Researcher: The target is a protein-tyrosine-phosphatase from Aerococcus.

Target sequence: MIRICFVCLGNICRSPMAEALMRELVKKNHWERVVQVESAAISDWEIGNGVHPGSRQILEREGISWEDLISSPLTEDIIQEADLLIGMDDQNIADIKRLGADPKKVFRLMDFTDQGGIIDDPWYTGEFELTFEKVSQGIQGLCDYLKENYPQQLN

Starting minibinder: PEERIRRFREALRRFLERIEELLRLALAEDDEEEAERRFEAIELNTEYFREKRYEPFMRFLREHGLDQ

Folding the sequences together gives this model.
């Protein structure tokens, strides 16, 4: 089982969108038996809350379920058991490592693309569409990474 | 109930601080489209706070007879 956890500060805007879109790609590729996807929050501010309306509107437009996406903590168990811990920005990466993650398991989502970079918090930028575009590019690159690095499990 | 009230007051304070910062950014923005996106974010963030914080807290107060 390849265990993937997307991480952002609140787990309401960026990482739930990444989780939802990645789950759709897992279904499309028939990887449900070999890839597990979840998301988690660095802070406890939003734990128990659902997806932000800005991200929700996009997921609804794309026909992707969002009601079961609830902000939950990045626990020590997730940090130890995940194969990939994927942050949205540099602060997420620093925080995941500070919490004890093996650096070899920690990735920035856009680093799976040629362009690289970060995904800014749309809570402040208002750029939920740009967030969707970047997340979509990142998870497509992630799928390519998985095929290259886990060929036996995914074939 | 006092812990729930304390948590809501802190959530409200933090929300108002973040909205004020976002409003400053929107008013200072020279690009009309970027300014509009920030104003739309204020609307969406307010909807989020109402749905996830305010309405549940008011329900809690009513259920405990504290809304008078």
């Amino acid at each position: 089982m390849i265990r993937i956890c997307f991480v952002c500060l609140g787990n309401i805007c960026r990482s739930p969108m990444a989780e939802a879109l990645m789950r759709e790609l897992v279904k499309k590729n028939h990887w449900e038996r070999v890839v597990q996807v979840e998301s988690a929050a660095i802070s406890d501010w939003e734990i128990g809350n659902g997806v932000h309306p800005g991200s929700r509107q996009i997921l609804e437009r794309e026909g992707i379920s969002w009601e079961d996406l609830i902000s939950s903590p990045l626990t020590e168990d997730i940090i130890q058991e995940a194969d990939l811990l994927i942050g949205m920005d540099d602060q997420n990466i620093a925080d995941i490592k500070r919490l004890g993650a093996d650096p070899k398991k920690v990735f920035r989502l856009m680093d799976f693309t040629d362009q690289g970079g970060i995904i800014d918090d749309p809570w402040y930028t208002g750029e939920f569409e740009l967030t969707f575009e970047k997340v979509s590019q990142g998870i497509q690159g992630l799928c390519d990474y998985l095929k290259e690095n886990y060929p036996q499990q995914l074939n | 109930p006092e812990e729930r009230i304390r948590r809501f007051r802190e959530a409200l304070r933090r929300f108002l601080e973040r909205i004020e910062e976002l409003l400053r950014l929107a008013l200072a923005e020279d690009d009309e489209e970027e300014a509009e996106r920030r104003f739309e974010a204020i609307e969406l963030n307010t909807e989020y706070f109402r749905e996830k914080r305010y309405e549940p807290f008011m329900r809690f107060l009513r259920e405990h007879g504290l809304d008078q």

Modeller: All structures and binding effects here are computed rather than measured, and they may be mistaken.

Researcher: What does E21R/L44K do to the starting binder?

Modeller: It is predicted to bind far worse. Originally, Glu21 on the binder's first helix grazes target Tyr124, and Leu44 on its second helix rests against target Phe128. The variant has no reliable placement on the target. Reversing one charge and putting another beside an aromatic ring could both be costly, but their effects can't be separated. The start remains the working design.

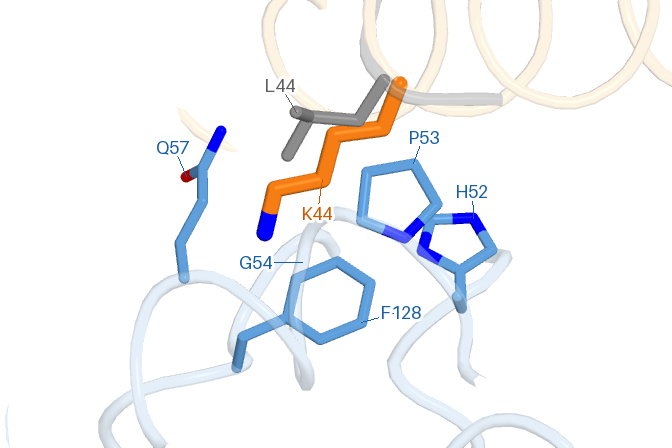
L44K, overlaid on the earlier pose near target His52, Pro53 and Phe128, with the old side chain gray, the new one orange and target residues blue. Here and below, any dashes link polar atoms that lie close in one sampled model; the description keeps to bonds found in a majority of the models.

Researcher: How does R18L fare?

Modeller: Computed binding goes down, so Arg18 stays. This first-helix arginine lies against target Trp123 and Tyr124 and hydrogen-bonds to the tyrosine. Leucine touches both rings but cannot make the bond, which may explain the drop. Target Trp123 also loses contact with binder Ile19 while picking up binder Tyr48.

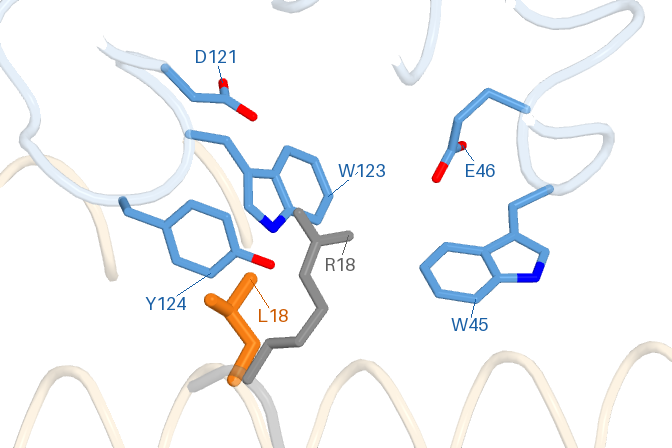
R18L among target Trp45, Glu46, Trp123 and Tyr124.

Researcher: And E21V?

Modeller: The calculation strongly disfavors it, and it is set aside. Binder Glu21 only brushes target Tyr124, yet with valine there is no dependable bound structure. So faint a contact doesn't explain the loss, though valine's poor fit to helices might contribute.

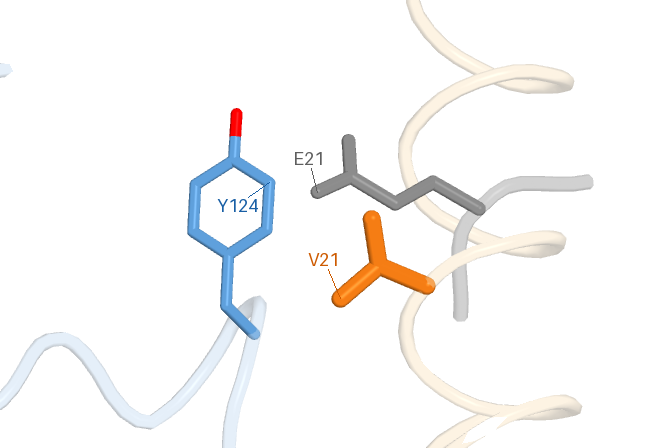
E21V beside target Tyr124.

Researcher: What about R18I/L44F?

Modeller: That design is much less likely to bind, by the model, and its position on the target is uncertain. Isoleucine cannot supply binder Arg18's hydrogen bond to target Tyr124, and phenylalanine may be too bulky where binder Leu44 meets target Phe128. Either could be responsible, and neither is kept.

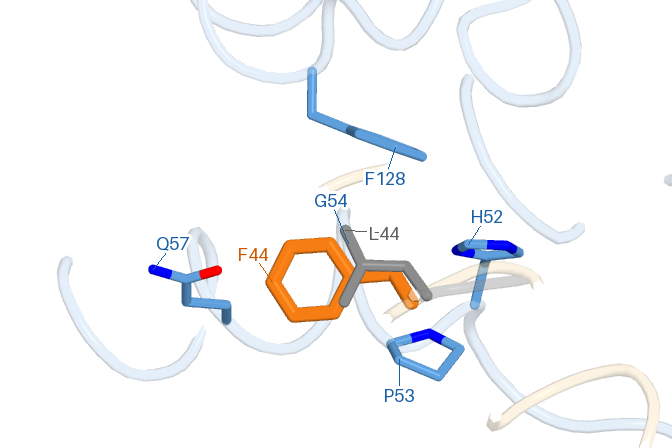
L44F near target His52, Pro53 and Phe128.

Researcher: What happens with Y48H?

Modeller: Computed binding goes up sharply, and this becomes the working design. On the second helix, Tyr48 touches target Ile12, Glu46, Asn49, His52 and Pro53, with hydrogen bonds to Glu46 and Asn49. Histidine keeps the contacts with Ile12, His52 and Pro53 and the bond to Glu46. Its smaller polar ring may sit more comfortably against these mostly loop residues. A side chain that touches more of the target is not necessarily a better fit.

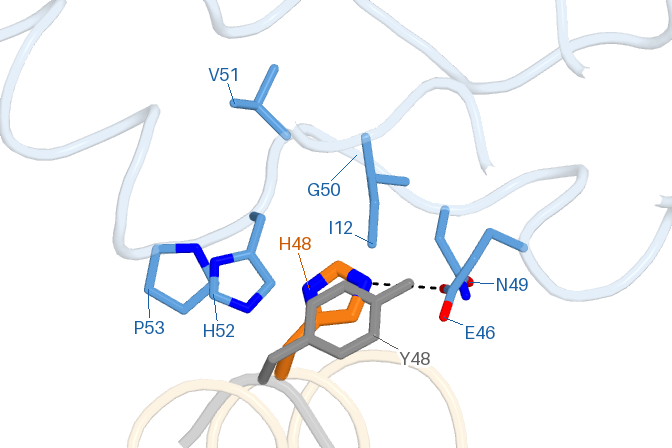
Y48H among target Ile12, Glu46, Asn49, His52 and Pro53.

Researcher: With His48 in the binder, what does A41F/L44F do?

Modeller: It is predicted to bind far worse, with no convincing docked arrangement, so both swaps are dropped. Binder Ala41 sits just within reach of target Pro122, Trp123 and Gly126, about a helical turn from binder Leu44. Two large rings there could keep the second helix from seating. Both designs containing Phe44 fare badly, but neither tests it alone.

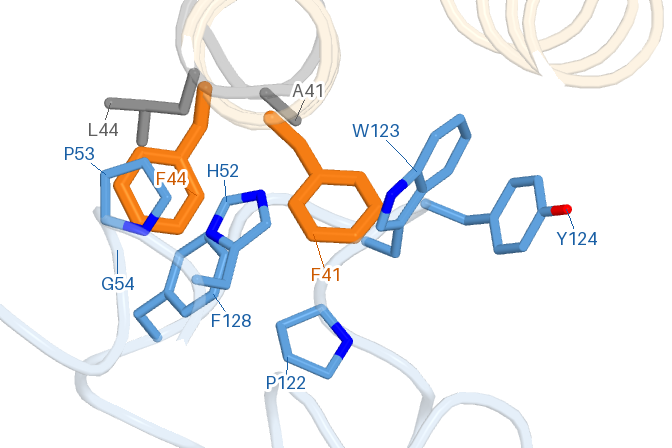
A41F/L44F, overlaid on the earlier pose near target His52, Pro122, Trp123 and Phe128.

Researcher: What is the effect of R38A?

Modeller: It is heavily disfavored by the calculation, so Arg38 stays. From the second helix, that arginine hydrogen-bonds to the backbone of target Tyr124 and leans on target Thr125. The alanine variant yields no trustworthy complex. A methyl group has neither the reach nor the hydrogen-bond donors, so the swap probably removes an anchor.

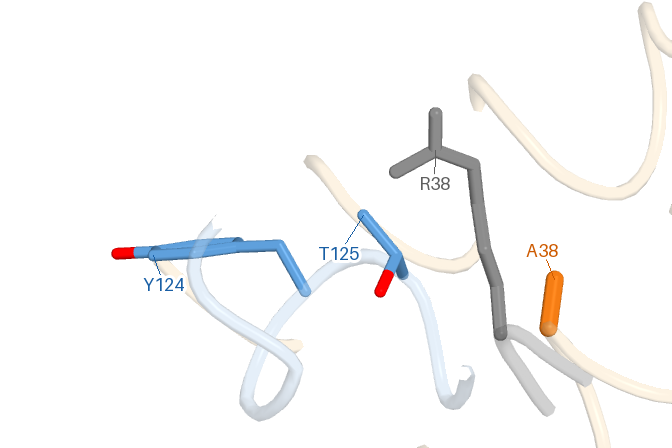
R38A beside target Tyr124 and Thr125.

Researcher: And next door, R37M?

Modeller: Computed binding falls steeply, and the working design is unchanged. Binder Arg37 lies along target Gly126 and Glu127 and forms a salt bridge with the glutamate. With methionine, the binder can't be placed with confidence. Methionine is long but neutral, which suggests the charge matters, perhaps especially because binder Glu34 also sits near target Glu127.

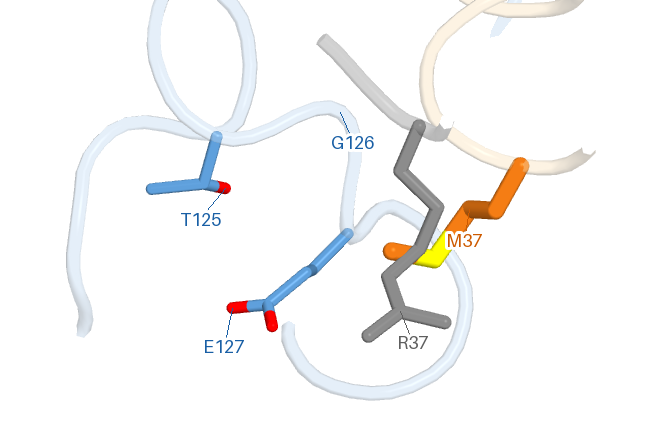
R37M near target Thr125, Gly126 and Glu127.

Researcher: How does I19Q/H48Y compare?

Modeller: By the model, it is far less likely to bind, and neither swap is kept. Binder Ile19 contacts target Trp123, whereas glutamine finds no stable partner. Binder Tyr48 again hydrogen-bonds to target Glu46 and Asn49. Elsewhere, binder Arg18 loses target Trp45 and its salt bridge to target Glu46, and binder Leu22 loses target Trp123. New contacts, including binder Glu10 with target Trp45, apparently don't compensate. Undoing Y48H probably contributes, given its effect alone, while glutamine's share is unknown.

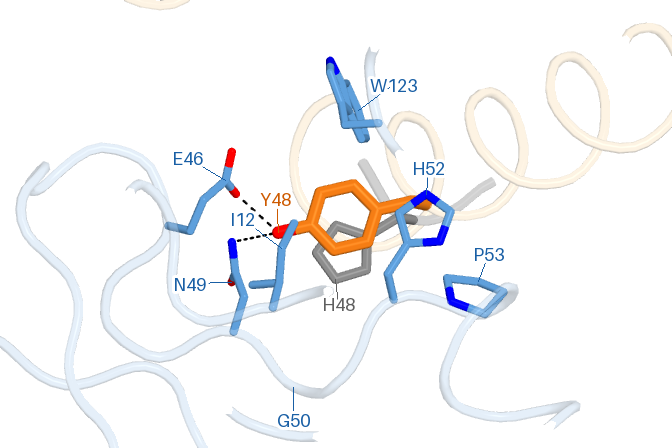
H48Y among target Ile12, Glu46, Asn49, His52, Pro53 and Trp123.

Researcher: What comes of R18L/N45L?

Modeller: The calculation strongly disfavors the pair and gives no clear binding mode. In the working design, Arg18 touches target Trp45 and Trp123, pairs with Glu46 and hydrogen-bonds to Tyr124. Binder Asn45 hydrogen-bonds to target His52 and Trp123, including the latter's backbone. Leucine side chains can make none of those polar links, a plausible cause, although N45L is not isolated. Both original residues stay.

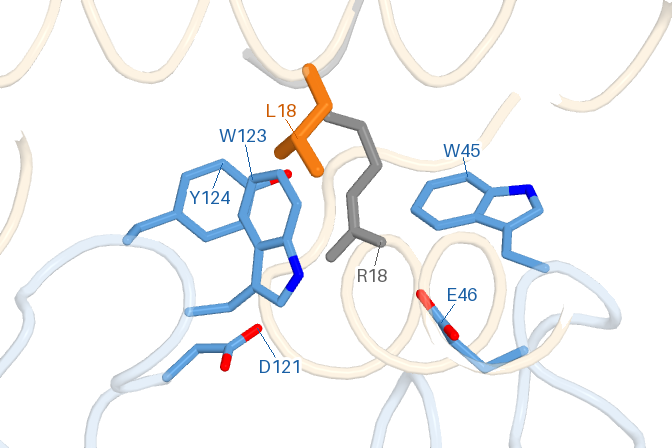
R18L, overlaid on the earlier pose near target Trp45, Glu46, Trp123 and Tyr124.

Researcher: What about L22W on the first helix?

Modeller: It is predicted to bind much worse and is not carried forward. Binder Leu22 nestles against target Trp123 and Tyr124, while the tryptophan variant has no well-defined position. Both side chains are hydrophobic, so the difficulty may lie in fitting a broad, rigid ring against both target residues.

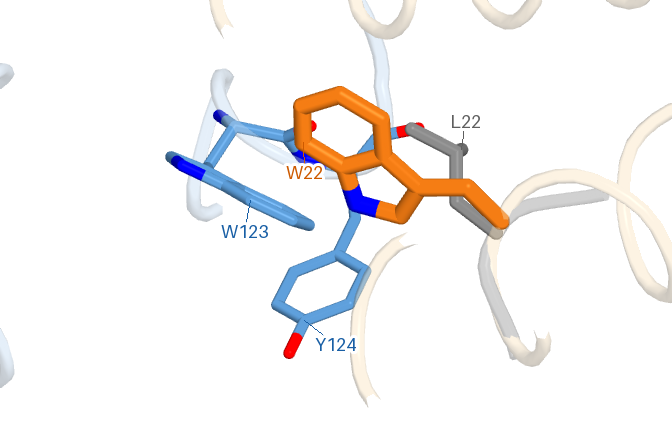
L22W, overlaid on the earlier pose beside target Trp123 and Tyr124.

Researcher: How does R14I turn out?

Modeller: It is favored by the calculation and joins the working design. Arginine and isoleucine at this first-helix position both lie against target Trp45, and a compact hydrophobic side chain may cover that ring with less loss of flexibility. Binder His48 also trades its hydrogen bond to target Glu46 for one to the backbone of target Gly50 and gains contact with Asn49, so the benefit may not be purely local.

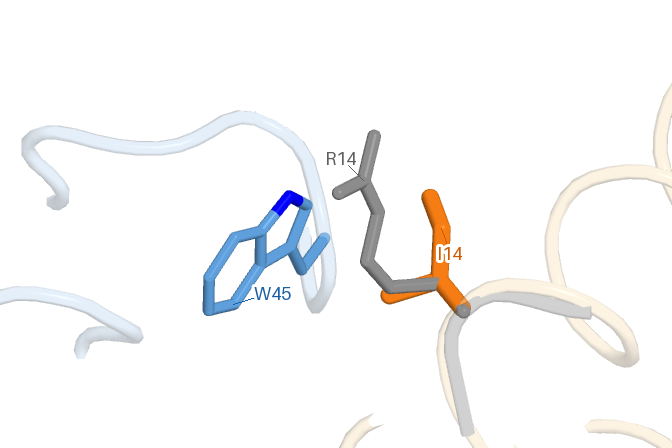
R14I beside target Trp45.

Researcher: From there, what does I14V/K52E do?

Modeller: Computed binding goes up, and both swaps are carried forward. Binder Val14 keeps the contact with target Trp45. On the second helix, Lys52 touches target Asn49 but sits near the like charge of target Arg56. Glutamate keeps that contact, removes the repulsion and adds a hydrogen bond to the backbone of target Gly50. Binder Arg53 also gains a bond to target Asn49. The chemistry is suggestive, but neither swap can be credited alone.

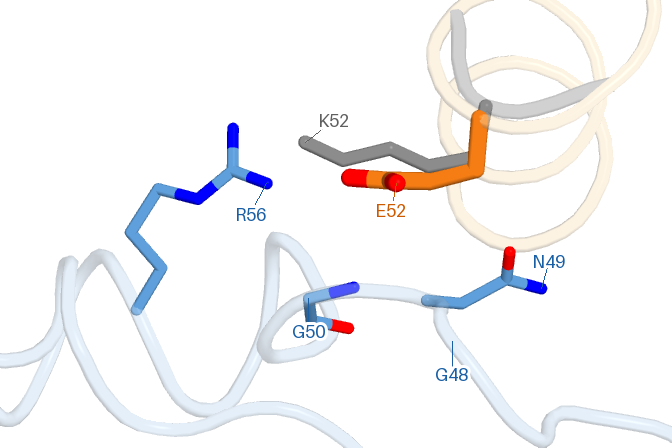
K52E near target Asn49, Gly50 and Arg56.

Researcher: And E52H at that same binder position?

Modeller: It is predicted to bind about as well, so the working design keeps Glu52. Histidine preserves the contact with target Asn49 and the bond to the Gly50 backbone, while binder Leu44 gains contact with target Pro53. A negative charge therefore seems unnecessary here.

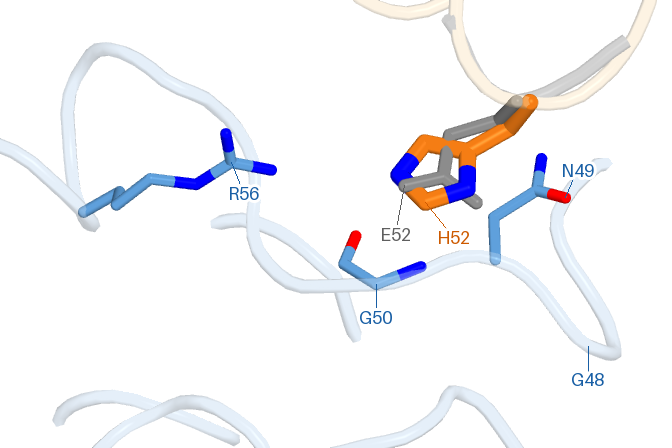
E52H near target Asn49, Gly50 and Arg56.

Researcher: What does E47Q do?

Modeller: The calculation has no clear preference, and binder Glu47 stays. Glutamate and glutamine are similar in shape, and both reach from the second helix to target Pro53, a contact that shouldn't require a charge.

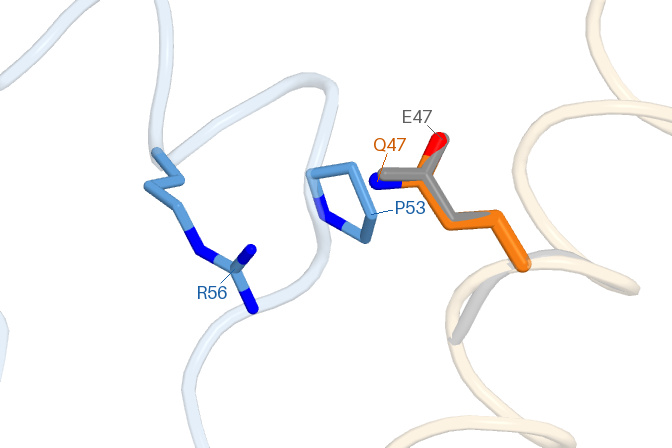
E47Q near target Pro53 and Arg56.

Researcher: How about F15L/L22W?

Modeller: This design is less likely to bind, by the model, and is set aside. Binder Leu15 touches target Trp123 as Phe15 does, but binder Trp22 contacts only Tyr124, where leucine meets both rings. Binder Ile19 also loses target Trp123, and binder His48 loses target Asn49. In exchange, binder Arg18 forms a salt bridge with target Asp121, and binder Glu21 and Leu25 settle against Tyr124. Poorer coverage of Trp123 may outweigh those gains. That fits the earlier L22W result, though F15L's role is unresolved.

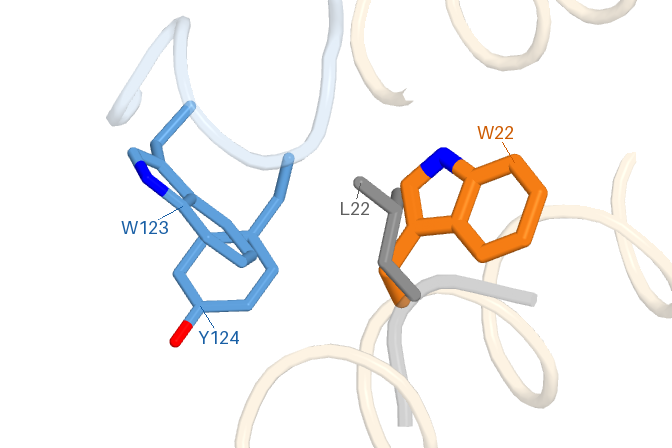
L22W beside target Trp123 and Tyr124.

Researcher: What happens with E47D?

Modeller: Computed binding is essentially unchanged, and Glu47 is retained. The shorter aspartate loses target Pro53 and finds no lasting replacement. Together with E47Q, this suggests binder position 47 contributes little.

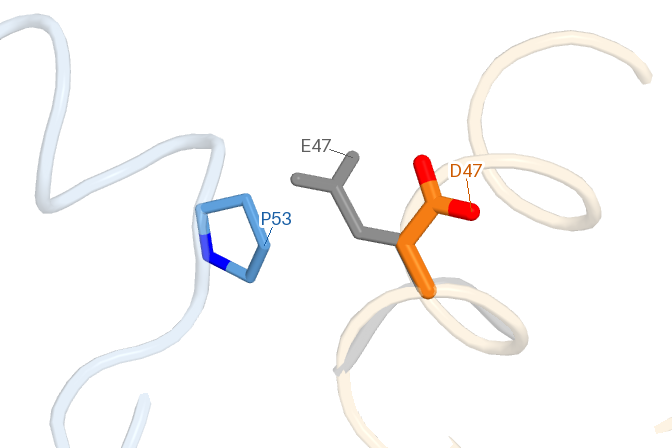
E47D beside target Pro53.

Researcher: And I19L?

Modeller: By the model, it is about equally likely to bind, so Ile19 stays. Both isomers reach from the first helix to target Trp123, which suggests that hydrophobic contact matters more here than where the side chain branches.

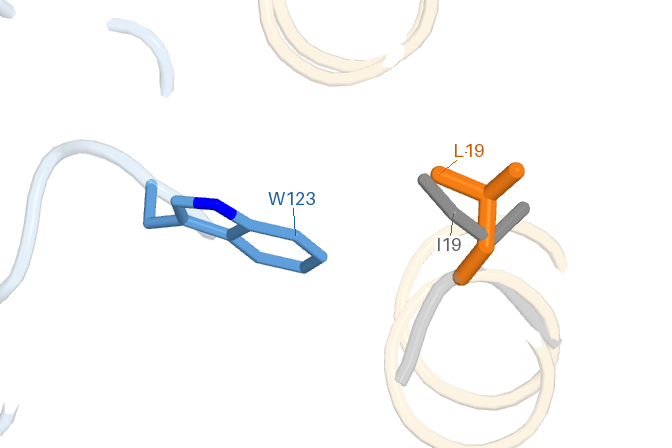
I19L beside target Trp123.

Researcher: Which design comes out best overall?

Modeller: The one carrying R14V/Y48H/K52E, which is predicted to bind far better than the start and has a confidently modelled interface.

Its sequence is: PEERIRRFREALRVFLERIEELLRLALAEDDEEEAERRFEAIELNTEHFREERYEPFMRFLREHGLDQ

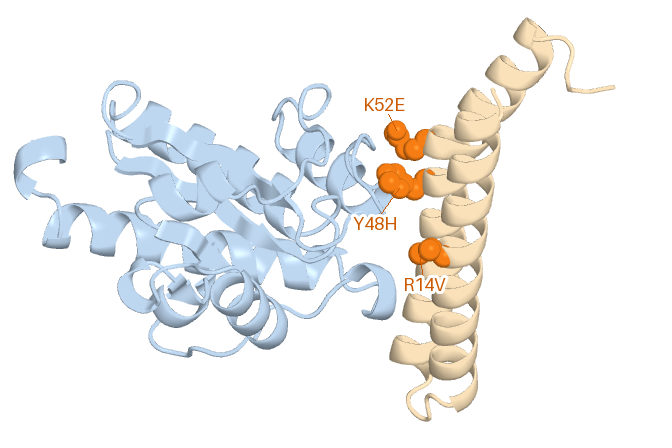
The whole final complex, with the target pale blue, the binder pale orange and the R14V/Y48H/K52E side chains as orange spheres.

Researcher: What does this target want from a binder?

Modeller: On the binder's first helix, the predictions favor hydrophobic cover for the target's aromatic rings: valine or isoleucine at 14 against Trp45, phenylalanine at 15 and isoleucine or leucine at 19 against Trp123, and leucine at 22 across Trp123 and Tyr124. Binder Arg18 adds polar links to target Glu46 and Tyr124.

On the second helix, they favor specific polar partners: Arg37 for target Glu127, Arg38 for the target's Tyr124 backbone, Asn45 for target His52 and Trp123, and histidine over tyrosine at 48, beside target Ile12 and Pro53. Binder position 52 accepts glutamate or histidine near target Arg56, and 47 tolerates glutamate, glutamine or aspartate.

The predictions argue against nonpolar replacements for the binder's arginines at 18, 37 and 38, tryptophan at 22 and valine at 21. Phenylalanine at 41 or 44, lysine at 44, leucine at 45 and glutamine at 19 also look risky, though that evidence comes only from paired swaps.